# Designing an antibody Fv against a Streptomyces ANTAR domain protein

How does an antibody grip a surface where positive and negative charges sit side by side? The site on this Streptomyces ANTAR domain-containing protein combines helices rich in arginine and acidic residues with a tail rich in proline and glycine. A side chain that attracts one residue may repel the next. Nothing here is measured: structures and outcomes alike are computed.

Target sequence: MAAAPELEVVQVLADAAALGLQNRRAYTRCRTLSGQLQEALSSRVRIEQAKGMLAERWGVRADQAFVALRQYARRRRLALDRAAGMVIEGAAADAELRREIDEGPEGPAWSPGHQGV

Starting design: VH: DVQLQESGPSLVKPSQTLSLTCSVTGDSIARRRNSWIRKFPGNRLEYMGYVDYMGDTNYNPSLKSRISITRDTSKNQYYLDLNSVTTEDTATYYCANRGGVYWGQGTLVTVSA VL: DIVLTQSPATLSVTPGNSVSLSCRASQSVNKILHWYQQKSHESPRLLIKYTTELNSGIPSRFSGSGSGTDFTLSINSVETEDFGMYFCQQRQLNPYTFGGGTKLEIK

This is the structural model for those sequences.
């Protein structure tokens, strides 16, 4: 019967260790999710900034500028966010982007209200 | 193959409205920026304006009070109306799209009393 | 408005020789500058778009160069079918404008 108190202590320590591991995993998941949300927000900001820059530069509506940006990204096989960054940094060829406005969109299922994110 | 064809009167009296039609085959105008250009005697070209795939228009400011560009996507046609014409509007009128890749044959419109 | 000044107004050349046509803009048009050929009684024909890009079906003897305000259309080894009018066009800023043209004629 003396072994029963020692088993209880060992069980309490095991339970505390298990709870500690569960807390660390939950904390890690929250940090990962927070980072993913921050990145998604930063990506949207870059895209909106690029749209605004192109719309102002060309004297067109923001939705027309977005179509150009999306088609440029598609043609270059770039993430939309990366294409937006290239516009912001001045690395994207203006003529190549402008083609989508001047010649119209290519590819399947384009519509004026359809904007991918 | 994409083809554009202008049609309308070849003679218009001063103060009347010049109305032209561009008929398009081989492509949908609903997906394009569709424009009108004219060439005056003496080889001067003037970009008049466009109607785009959103239905929005953009006009040369020198014409803005007189010009209207419209479209009918069900007929695959777009139109030019130029009001209050004078003899200075005598020109060959072209429709064009896709940034100037495709042009109509052009139609000479003479404005004369 | 952006004024495009083309020079020379007339260029006489013997077939087989090469020529360059100039287009100068009153302000920067970046690379949004296009070149057209127009022969008598024909519609304009797009040769070069965005300063350097050959339009589909245009012979490789045509080339374009420049940026900003100074642009050049070059024709290597001119052929008899190349004679006619040449126009530059900017689409950087509304209203879009054309140059006054260069007439390429047989010498």
């Amino acid at each position: 019967m003396a072994a029963a108190p020692e088993l209880e202590v060992v069980q309490v320590l095991a339970d505390a260790a298990a709870l500690g591991l569960q807390n660390r995993r939950a904390y890690t998941r929250c940090r990962t999710l927070s980072g993913q949300l921050q990145e998604a927000l930063s990506s949207r900001v870059r895209i909106e900034q690029a749209k605004g820059m192109l719309a102002e530069r060309w004297g067109v509506r923001a939705d027309q500028a977005f179509v150009a940006l999306r088609q440029y990204a598609r043609r270059r096989r770039l993430a939309l966010d990366r294409a937006a960054g290239m516009v912001i940094e001045g690395a994207a060829a203006d003529a190549e982007l402008r083609r989508e406005i001047d010649e119209g969109p290519e590819g399947p299922a384009w519509s004026p209200g359809h904007q991918g994110v | 193959d994409v083809q554009l064809q202008e049609s309308g009167p070849s003679l218009v009296k001063p103060s009347q409205t010049l109305s032209l039609t561009c008929s398009v085959t081989g492509d949908s105008i609903a997906r394009r920026r569709n424009s009108w250009i004219r060439k005056f005697p003496g080889n001067r070209l003037e970009y008049m304006g466009y109607v785009d795939y959103m239905g929005d228009t953009n006009y040369n400011p020198s014409l803005k009070s007189r010009i209207s560009i419209t479209r009918d996507t069900s007929k695959n046609q777009y139109y030019l109306d130029l009001n209050s014409v004078t003899t200075e509007d005598t020109a060959t009128y072209y429709c064009a799209n896709r940034g100037g890749v495709y042009w109509g044959q052009g139609t000479l419109v003479t404005v004369s009393a | 408005d952006i004024v495009l000044t083309q020079s020379p107004a007339t260029l006489s050349v013997t077939p087989g020789n090469s020529v360059s046509l100039s287009c100068r803009a009153s302000q920067s048009v970046n690379k949004i500058l296009h070149w057209y050929q127009q022969k008598s009684h024909e519609s304009p024909r797009l040769l070069i778009k965005y300063t350097t890009e050959l339009n589909s079906g245009i012979p490789s003897r045509f080339s374009g160069s420049g940026s900003g305000t100074d642009f050049t259309l070059s024709i290597n080894s001119v052929e008899t079918e190349d004679f006619g009018m040449y126009f530059c066009q900017q689409r950087q800023l509304n209203p879009y404008t054309f140059g006054g043209g260069t007439k390429l004629e047989i010498k």

Numbering is sequential along each chain. Antibody residues are labelled heavy or light, and all others belong to the target. Each mutant is made from the best design so far and compared with it.

1. What does heavy Asp52Asn+Tyr53Arg do in CDR-H2? Predicted binding is about the same, and the starting design stays. Heavy Asn52 loses the hydrogen bond to Gln64. Heavy Arg53 gives up packing on Trp110 but keeps Pro105 and forms a salt bridge with Glu100, so gains and losses may cancel.

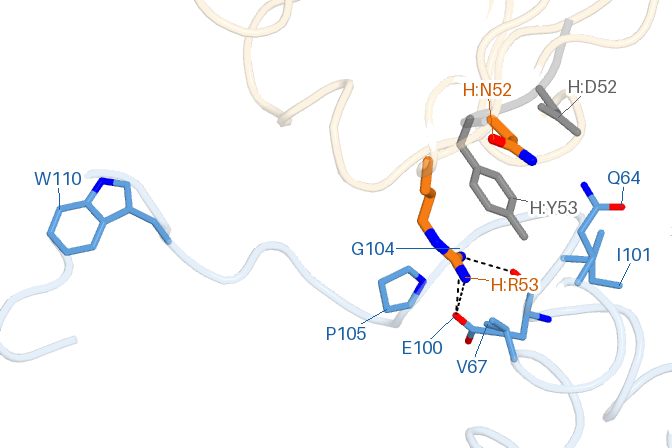
Heavy Tyr53Arg+Asp52Asn near target Gln64, Glu100 and Pro105, with old side chains gray, new ones orange and target residues blue. Here and below, any dashes link polar atoms that lie close in one sampled model; some don't hold up in repeat predictions, and the text doesn't count them.

2. How does heavy Asp52Glu+Arg98Phe with light Asn30Gln fare? It is predicted to bind worse. Heavy Asp52 hydrogen-bonds to Gln64, while the other two original residues only graze the target. A longer acid might spoil that bond, but the mutant's placement is too uncertain to tell.

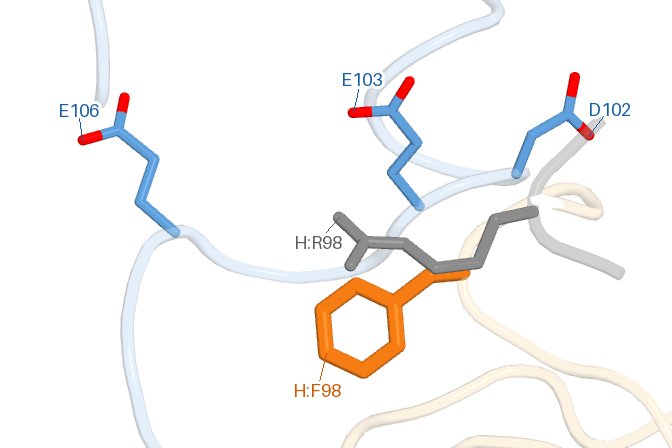
Heavy Arg98Phe near target Asp102, Glu103 and Glu106.

3. What follows from heavy Met54Lys+Arg98Asn with light Ile32Ala? The combination is expected to hurt, and no dependable complex emerges. The heavy positions make only glancing contact beforehand, but light Ile32 in CDR-L1 rests on Ala95 and Arg98, a surface alanine may be too small to cover.

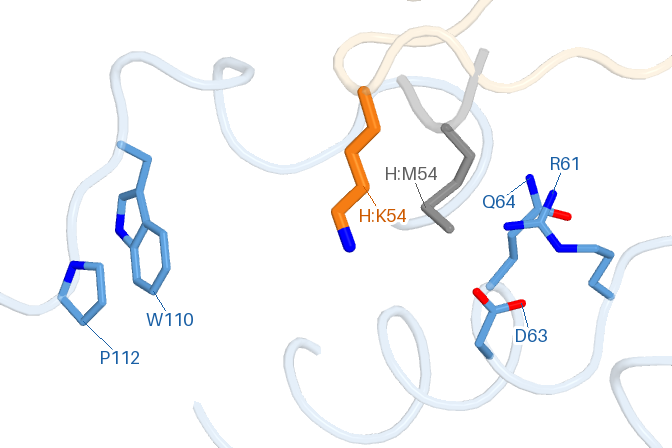
Heavy Met54Lys near target Arg61, Asp63 and Gln64.

4. What about heavy Asp52Trp+Gly99Phe with light Ile32Val? This is predicted to diminish binding sharply. Large rings replace the partner of Gln64 and a CDR-H3 glycine whose backbone bonds to Asp102, while the light side chain shrinks. Crowding is plausible, though there is no reliable structure to check.

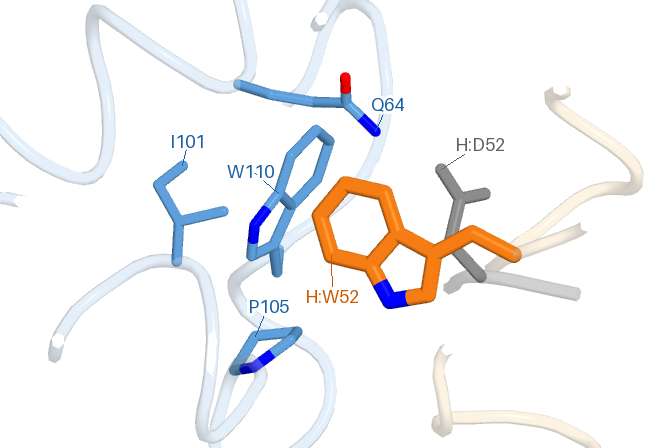
Heavy Asp52Trp near target Gln64, Ile101 and Trp110.

5. How does heavy Tyr53Phe with light Tyr96Trp compare? It is predicted to bind far worse. Heavy Tyr53 packs on Pro105 and Trp110, and light Tyr96 in CDR-L3 hydrogen-bonds to Arg98. Both mutations remove a hydroxyl, but the model cannot place the mutant, so the cause stays open.

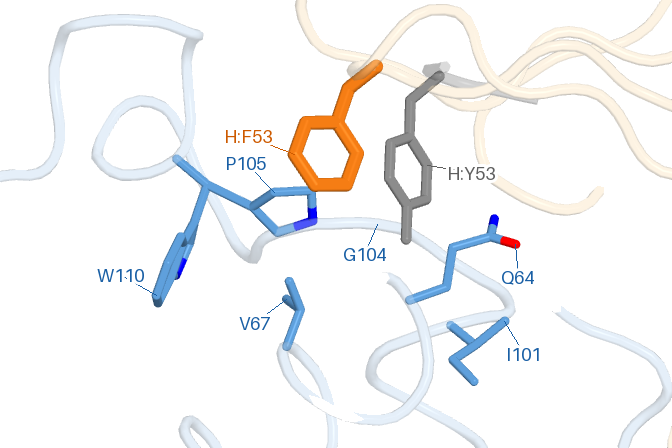
Heavy Tyr53Phe near target Pro105 and Trp110.

6. What does heavy Arg33Asn+Tyr53Arg+Gly99Met do? Predicted binding hardly moves. Heavy residue 33 trades its Asp102 salt bridge and an unfavorable approach to Arg98 for a bond to the Ile101 backbone. Heavy Arg53 again pairs with Glu100, and heavy Met99 packs on Asp102 in place of the backbone bond. The starting design remains.

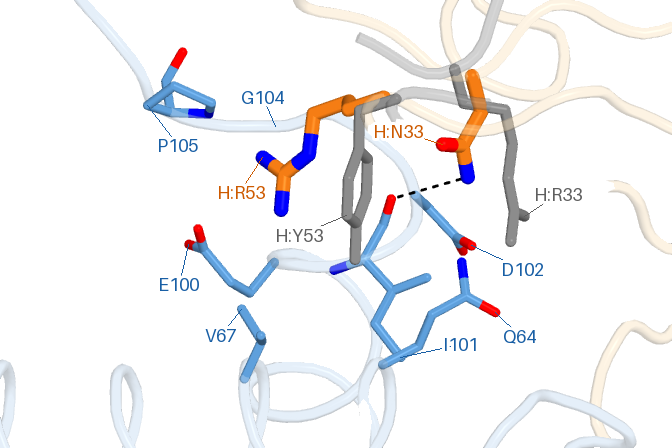
Heavy Tyr53Arg+Arg33Asn near target Glu100, Ile101 and Asp102.

7. What comes of heavy Asp56Asn with light Ile32Met? The pair is predicted to boost binding and becomes the best design so far. Heavy Asn56 packs against Arg61 without the former salt bridge. The flexible light Met32 shifts from Ala95 to Asp94 while keeping Arg98, and light Arg91 gains a salt bridge with Asp102. A better seat on this helix may explain the gain, though neither mutation is tested alone.

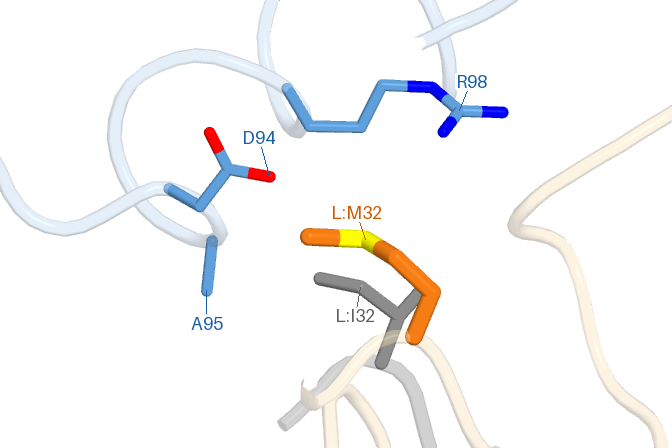
Light Ile32Met near target Asp94, Ala95 and Arg98.

8. How does heavy Tyr53Leu with light Tyr50Glu+Gln92Trp fare? It is expected to hurt badly, and its pose is unresolved. Light Tyr50 in CDR-L2 covers Ala95, Arg98 and Arg99 and bonds to Asp102, which glutamate could repel. Also at stake are heavy Tyr53's packing on Val67 and Trp110 and light Gln92's bond to the Arg57 backbone.

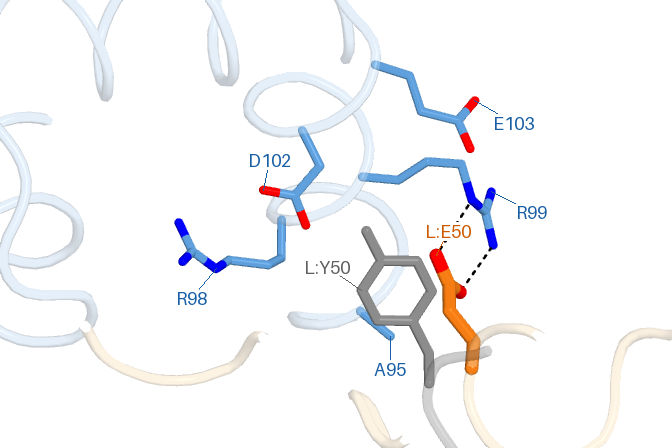
Light Tyr50Glu near target Arg98, Arg99 and Asp102.

9. What about heavy Arg33Ala with light Tyr50Trp+Arg91Asp? This mutant is predicted to bind much worse. All three original residues engage Asp102, two through salt bridges and one through a hydrogen bond. Removing these partners and bringing in another acid probably costs too much, although no trustworthy complex confirms it.

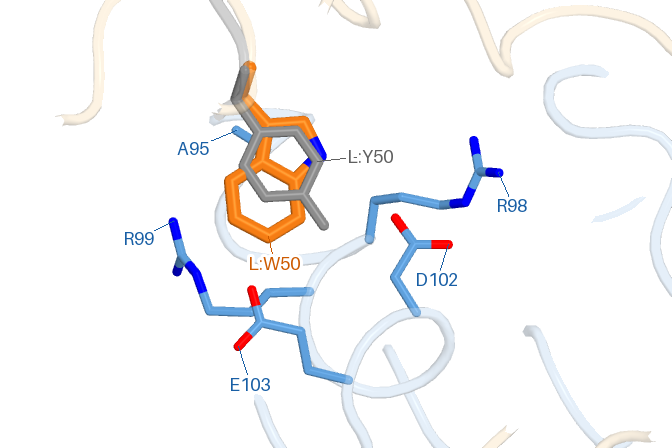
Light Tyr50Trp near target Arg98 and Asp102, overlaid on the earlier design's pose.

10. What does heavy Arg98Tyr with light Lys49Tyr do? It is predicted to diminish binding greatly, leaving no clear binding mode. Heavy Arg98 packs on Glu103, and light Lys49, a framework residue, forms a salt bridge with it. Losing both positive charges beside this acid may be the trouble.

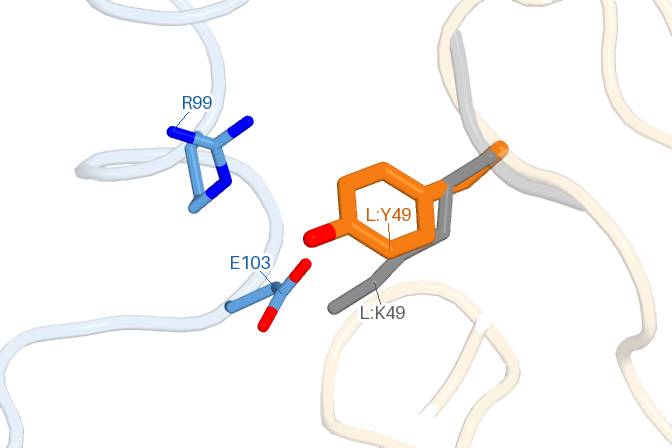
Light Lys49Tyr near target Arg99 and Glu103, overlaid on the earlier design's pose.

11. How does heavy Ser28Tyr+Arg33Leu+Arg98Tyr compare? It is expected to help, and all three mutations are carried forward. In CDR-H1, where serine had no lasting contact, heavy Tyr28 packs on Trp110, His114, Gln115 and Gly116 and bonds to the Ser111 backbone. Heavy Leu33 packs on Ile101, shedding bonds to Gln64 and Asp102 but also the repulsion from Arg98. Heavy Tyr98 still rests on Glu103, so it is tolerated here, with light Lys49 intact.

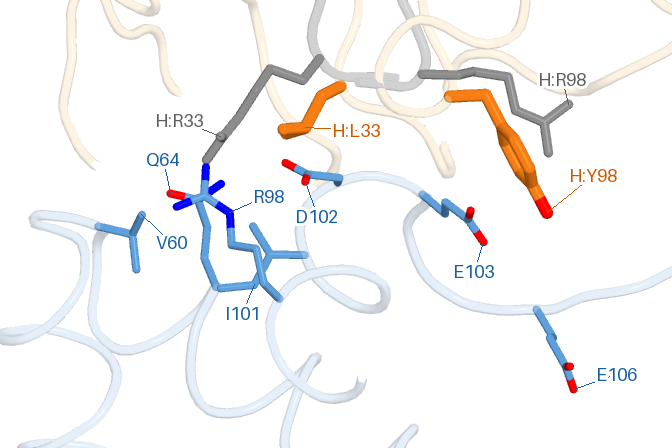
Heavy Arg33Leu+Arg98Tyr near target Ile101, Asp102 and Glu103.

12. What follows from heavy Tyr50Lys+Tyr98Ala+Gly99Tyr? The mutant is predicted to bind far worse. The original residues hydrogen-bond to Gln64, pack on Glu103 and bond to the Asp102 backbone, respectively. Disturbing all three may unseat the heavy chain, but the modelled arrangement is too doubtful to say.

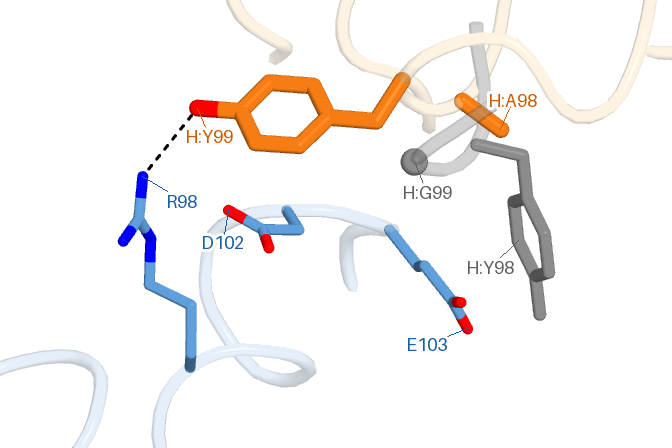
Heavy Gly99Tyr+Tyr98Ala near target Asp102 and Glu103.

13. What does heavy Asp27Thr+Tyr28Glu+Tyr98Leu do? It is expected to hurt. Heavy Glu28 only brushes Ala109, abandoning the ring's broad hold on the tail. Heavy residue 27 had little contact to lose and heavy Leu98 still packs on Glu103, so position 28 is the likeliest cause.

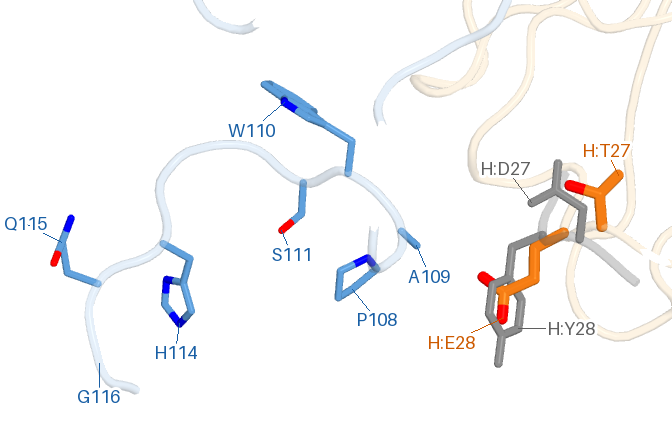
Heavy Tyr28Glu+Asp27Thr near target Ala109, Trp110 and His114.

14. How does heavy Arg31Trp with light Tyr50Phe+Gln92Glu fare? It is predicted to bind better and becomes the best design so far. Heavy Trp31 spreads from Pro105 through Pro108, a stretch suited to a flat ring, and bonds to the Gly116 backbone. Light Glu92 replaces a bond to the Arg57 backbone with a salt bridge, adding hydrogen bonds to Trp58 and Arg98. Light Phe50 keeps its packing without the Asp102 bond. The gains apparently outweigh this loss and those of the heavy Gly99 backbone bond and light Lys49 salt bridge.

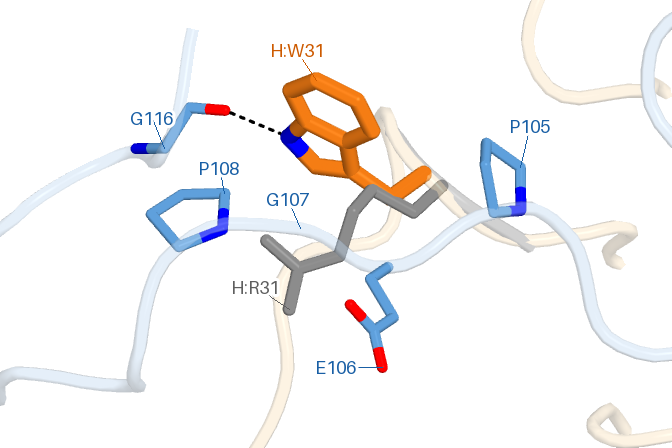
Heavy Arg31Trp near target Pro105, Gly107, Pro108 and Gly116.

15. What about heavy Met54Leu with light Lys31Glu+Met32Ile? Predicted binding is essentially unchanged, and the mutations are not kept. Heavy Leu54 swaps Gln64 for Val67. Light Glu31 gains contact with Ala95 but sits near the like-charged Asp94, while light Ile32 keeps Arg98 and loses Trp58 and Asp94. These changes seem to balance.

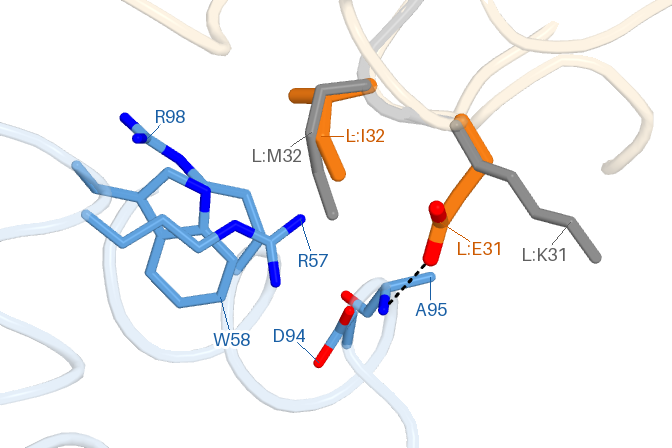
Light Met32Ile+Lys31Glu near target Trp58, Asp94 and Arg98.

16. What comes of heavy Tyr53His with light Asn30Arg? The pair is predicted to diminish binding severely. Heavy His53 keeps Val67 and Pro105 but loses Gln64, Gly104 and the bond to the Ile101 backbone. Light Arg30, replacing a residue that scarcely made contact, pairs with Asp94 but presses on the positive Arg57. This may be why light Glu92 loses its salt bridge.

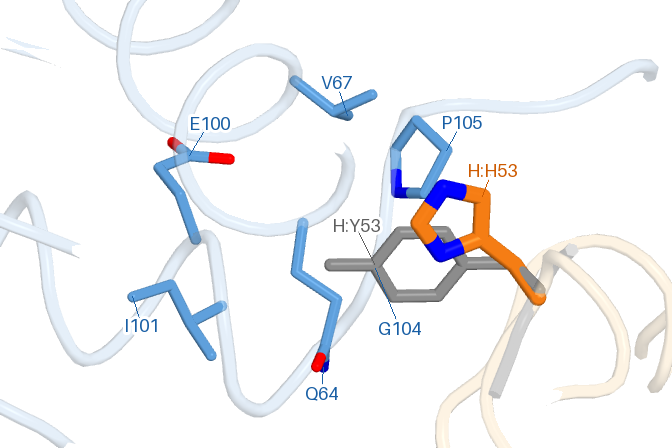
Heavy Tyr53His near target Val67, Ile101 and Pro105.

17. How does heavy Tyr53Val with light Phe50Tyr+Glu92Trp compare? It is expected to hurt considerably. The short heavy Val53 reaches only Val67, and light Tyr50 packs only on Arg99, losing Ala95 and Arg98. Light Trp92 lies against Arg57, Trp58 and Asp94, but that packing seems a poor substitute for glutamate's salt bridge and hydrogen bonds.

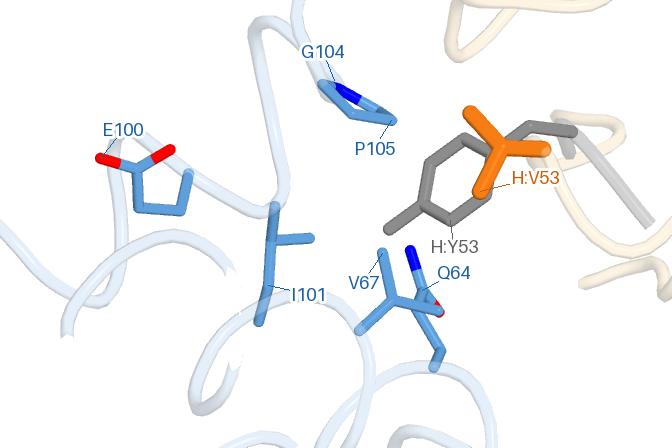
Heavy Tyr53Val near target Gln64, Val67 and Pro105.

18. What does heavy Trp31Tyr+Asn56Ala with light Tyr96Lys do? It is predicted to bind much worse. Heavy Tyr31 loses Glu106 and the Gly116 bond, while heavy Ala56 still touches Arg61. Light Lys96 drops the hydrogen bond to Arg98 and only skims Asp102. Salt bridges gained elsewhere apparently cannot compensate.

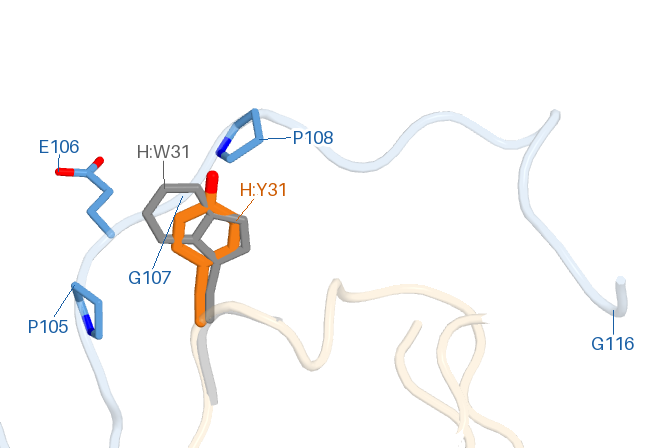
Heavy Trp31Tyr near target Pro105, Glu106 and Gly116.

The best design overall is mutant 14, which carries heavy Ser28Tyr+Arg31Trp+Arg33Leu+Asp56Asn+Arg98Tyr and light Ile32Met+Tyr50Phe+Gln92Glu. It is predicted to bind far better than the start, with a confidently modelled interface.

Final design: VH: DVQLQESGPSLVKPSQTLSLTCSVTGDYIAWRLNSWIRKFPGNRLEYMGYVDYMGNTNYNPSLKSRISITRDTSKNQYYLDLNSVTTEDTATYYCANYGGVYWGQGTLVTVSA VL: DIVLTQSPATLSVTPGNSVSLSCRASQSVNKMLHWYQQKSHESPRLLIKFTTELNSGIPSRFSGSGSGTDFTLSINSVETEDFGMYFCQQRELNPYTFGGGTKLEIK

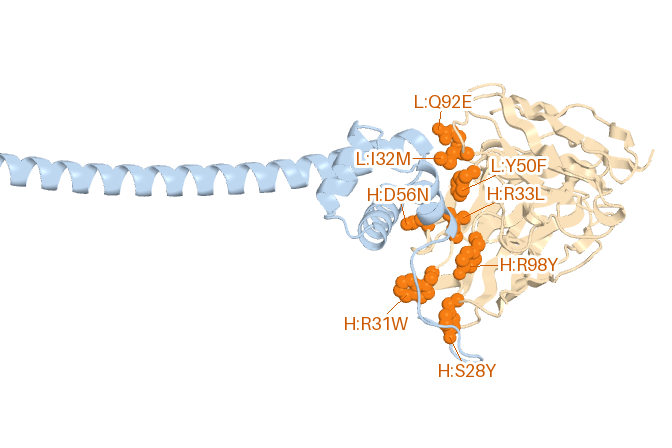
The final complex, with the target pale blue, the antibody pale orange and side chains that differ from the start as orange spheres.

What does this target want? Along its tail, from Pro105 to Gly116, the predictions favor large aromatic side chains that also bond to the backbone: tyrosine at heavy 28 and tryptophan at heavy 31. Heavy Tyr53 links Gln64 and Val67 to the start of that tail. Arginine there is tolerated in the starting design, whereas every mutant with another replacement is predicted to bind far worse, always alongside other mutations.

On the helices, the predictions favor nonpolar packing against Arg98 from light Met32 and Phe50, with leucine at heavy 33. Polar groups need matched partners: light Glu92 with Arg57, light Glu53 with Arg99, light Arg91 with Asp102, and light Tyr96 with Arg98.

They argue against extra positive charge beside Arg57, tryptophan at light 92, aromatic rings at heavy 99, replacing light Tyr96, and removing several partners of Asp102 or Glu103 at once. Because every mutant combines mutations, these preferences are inferences about combinations, and no single residue's effect is isolated.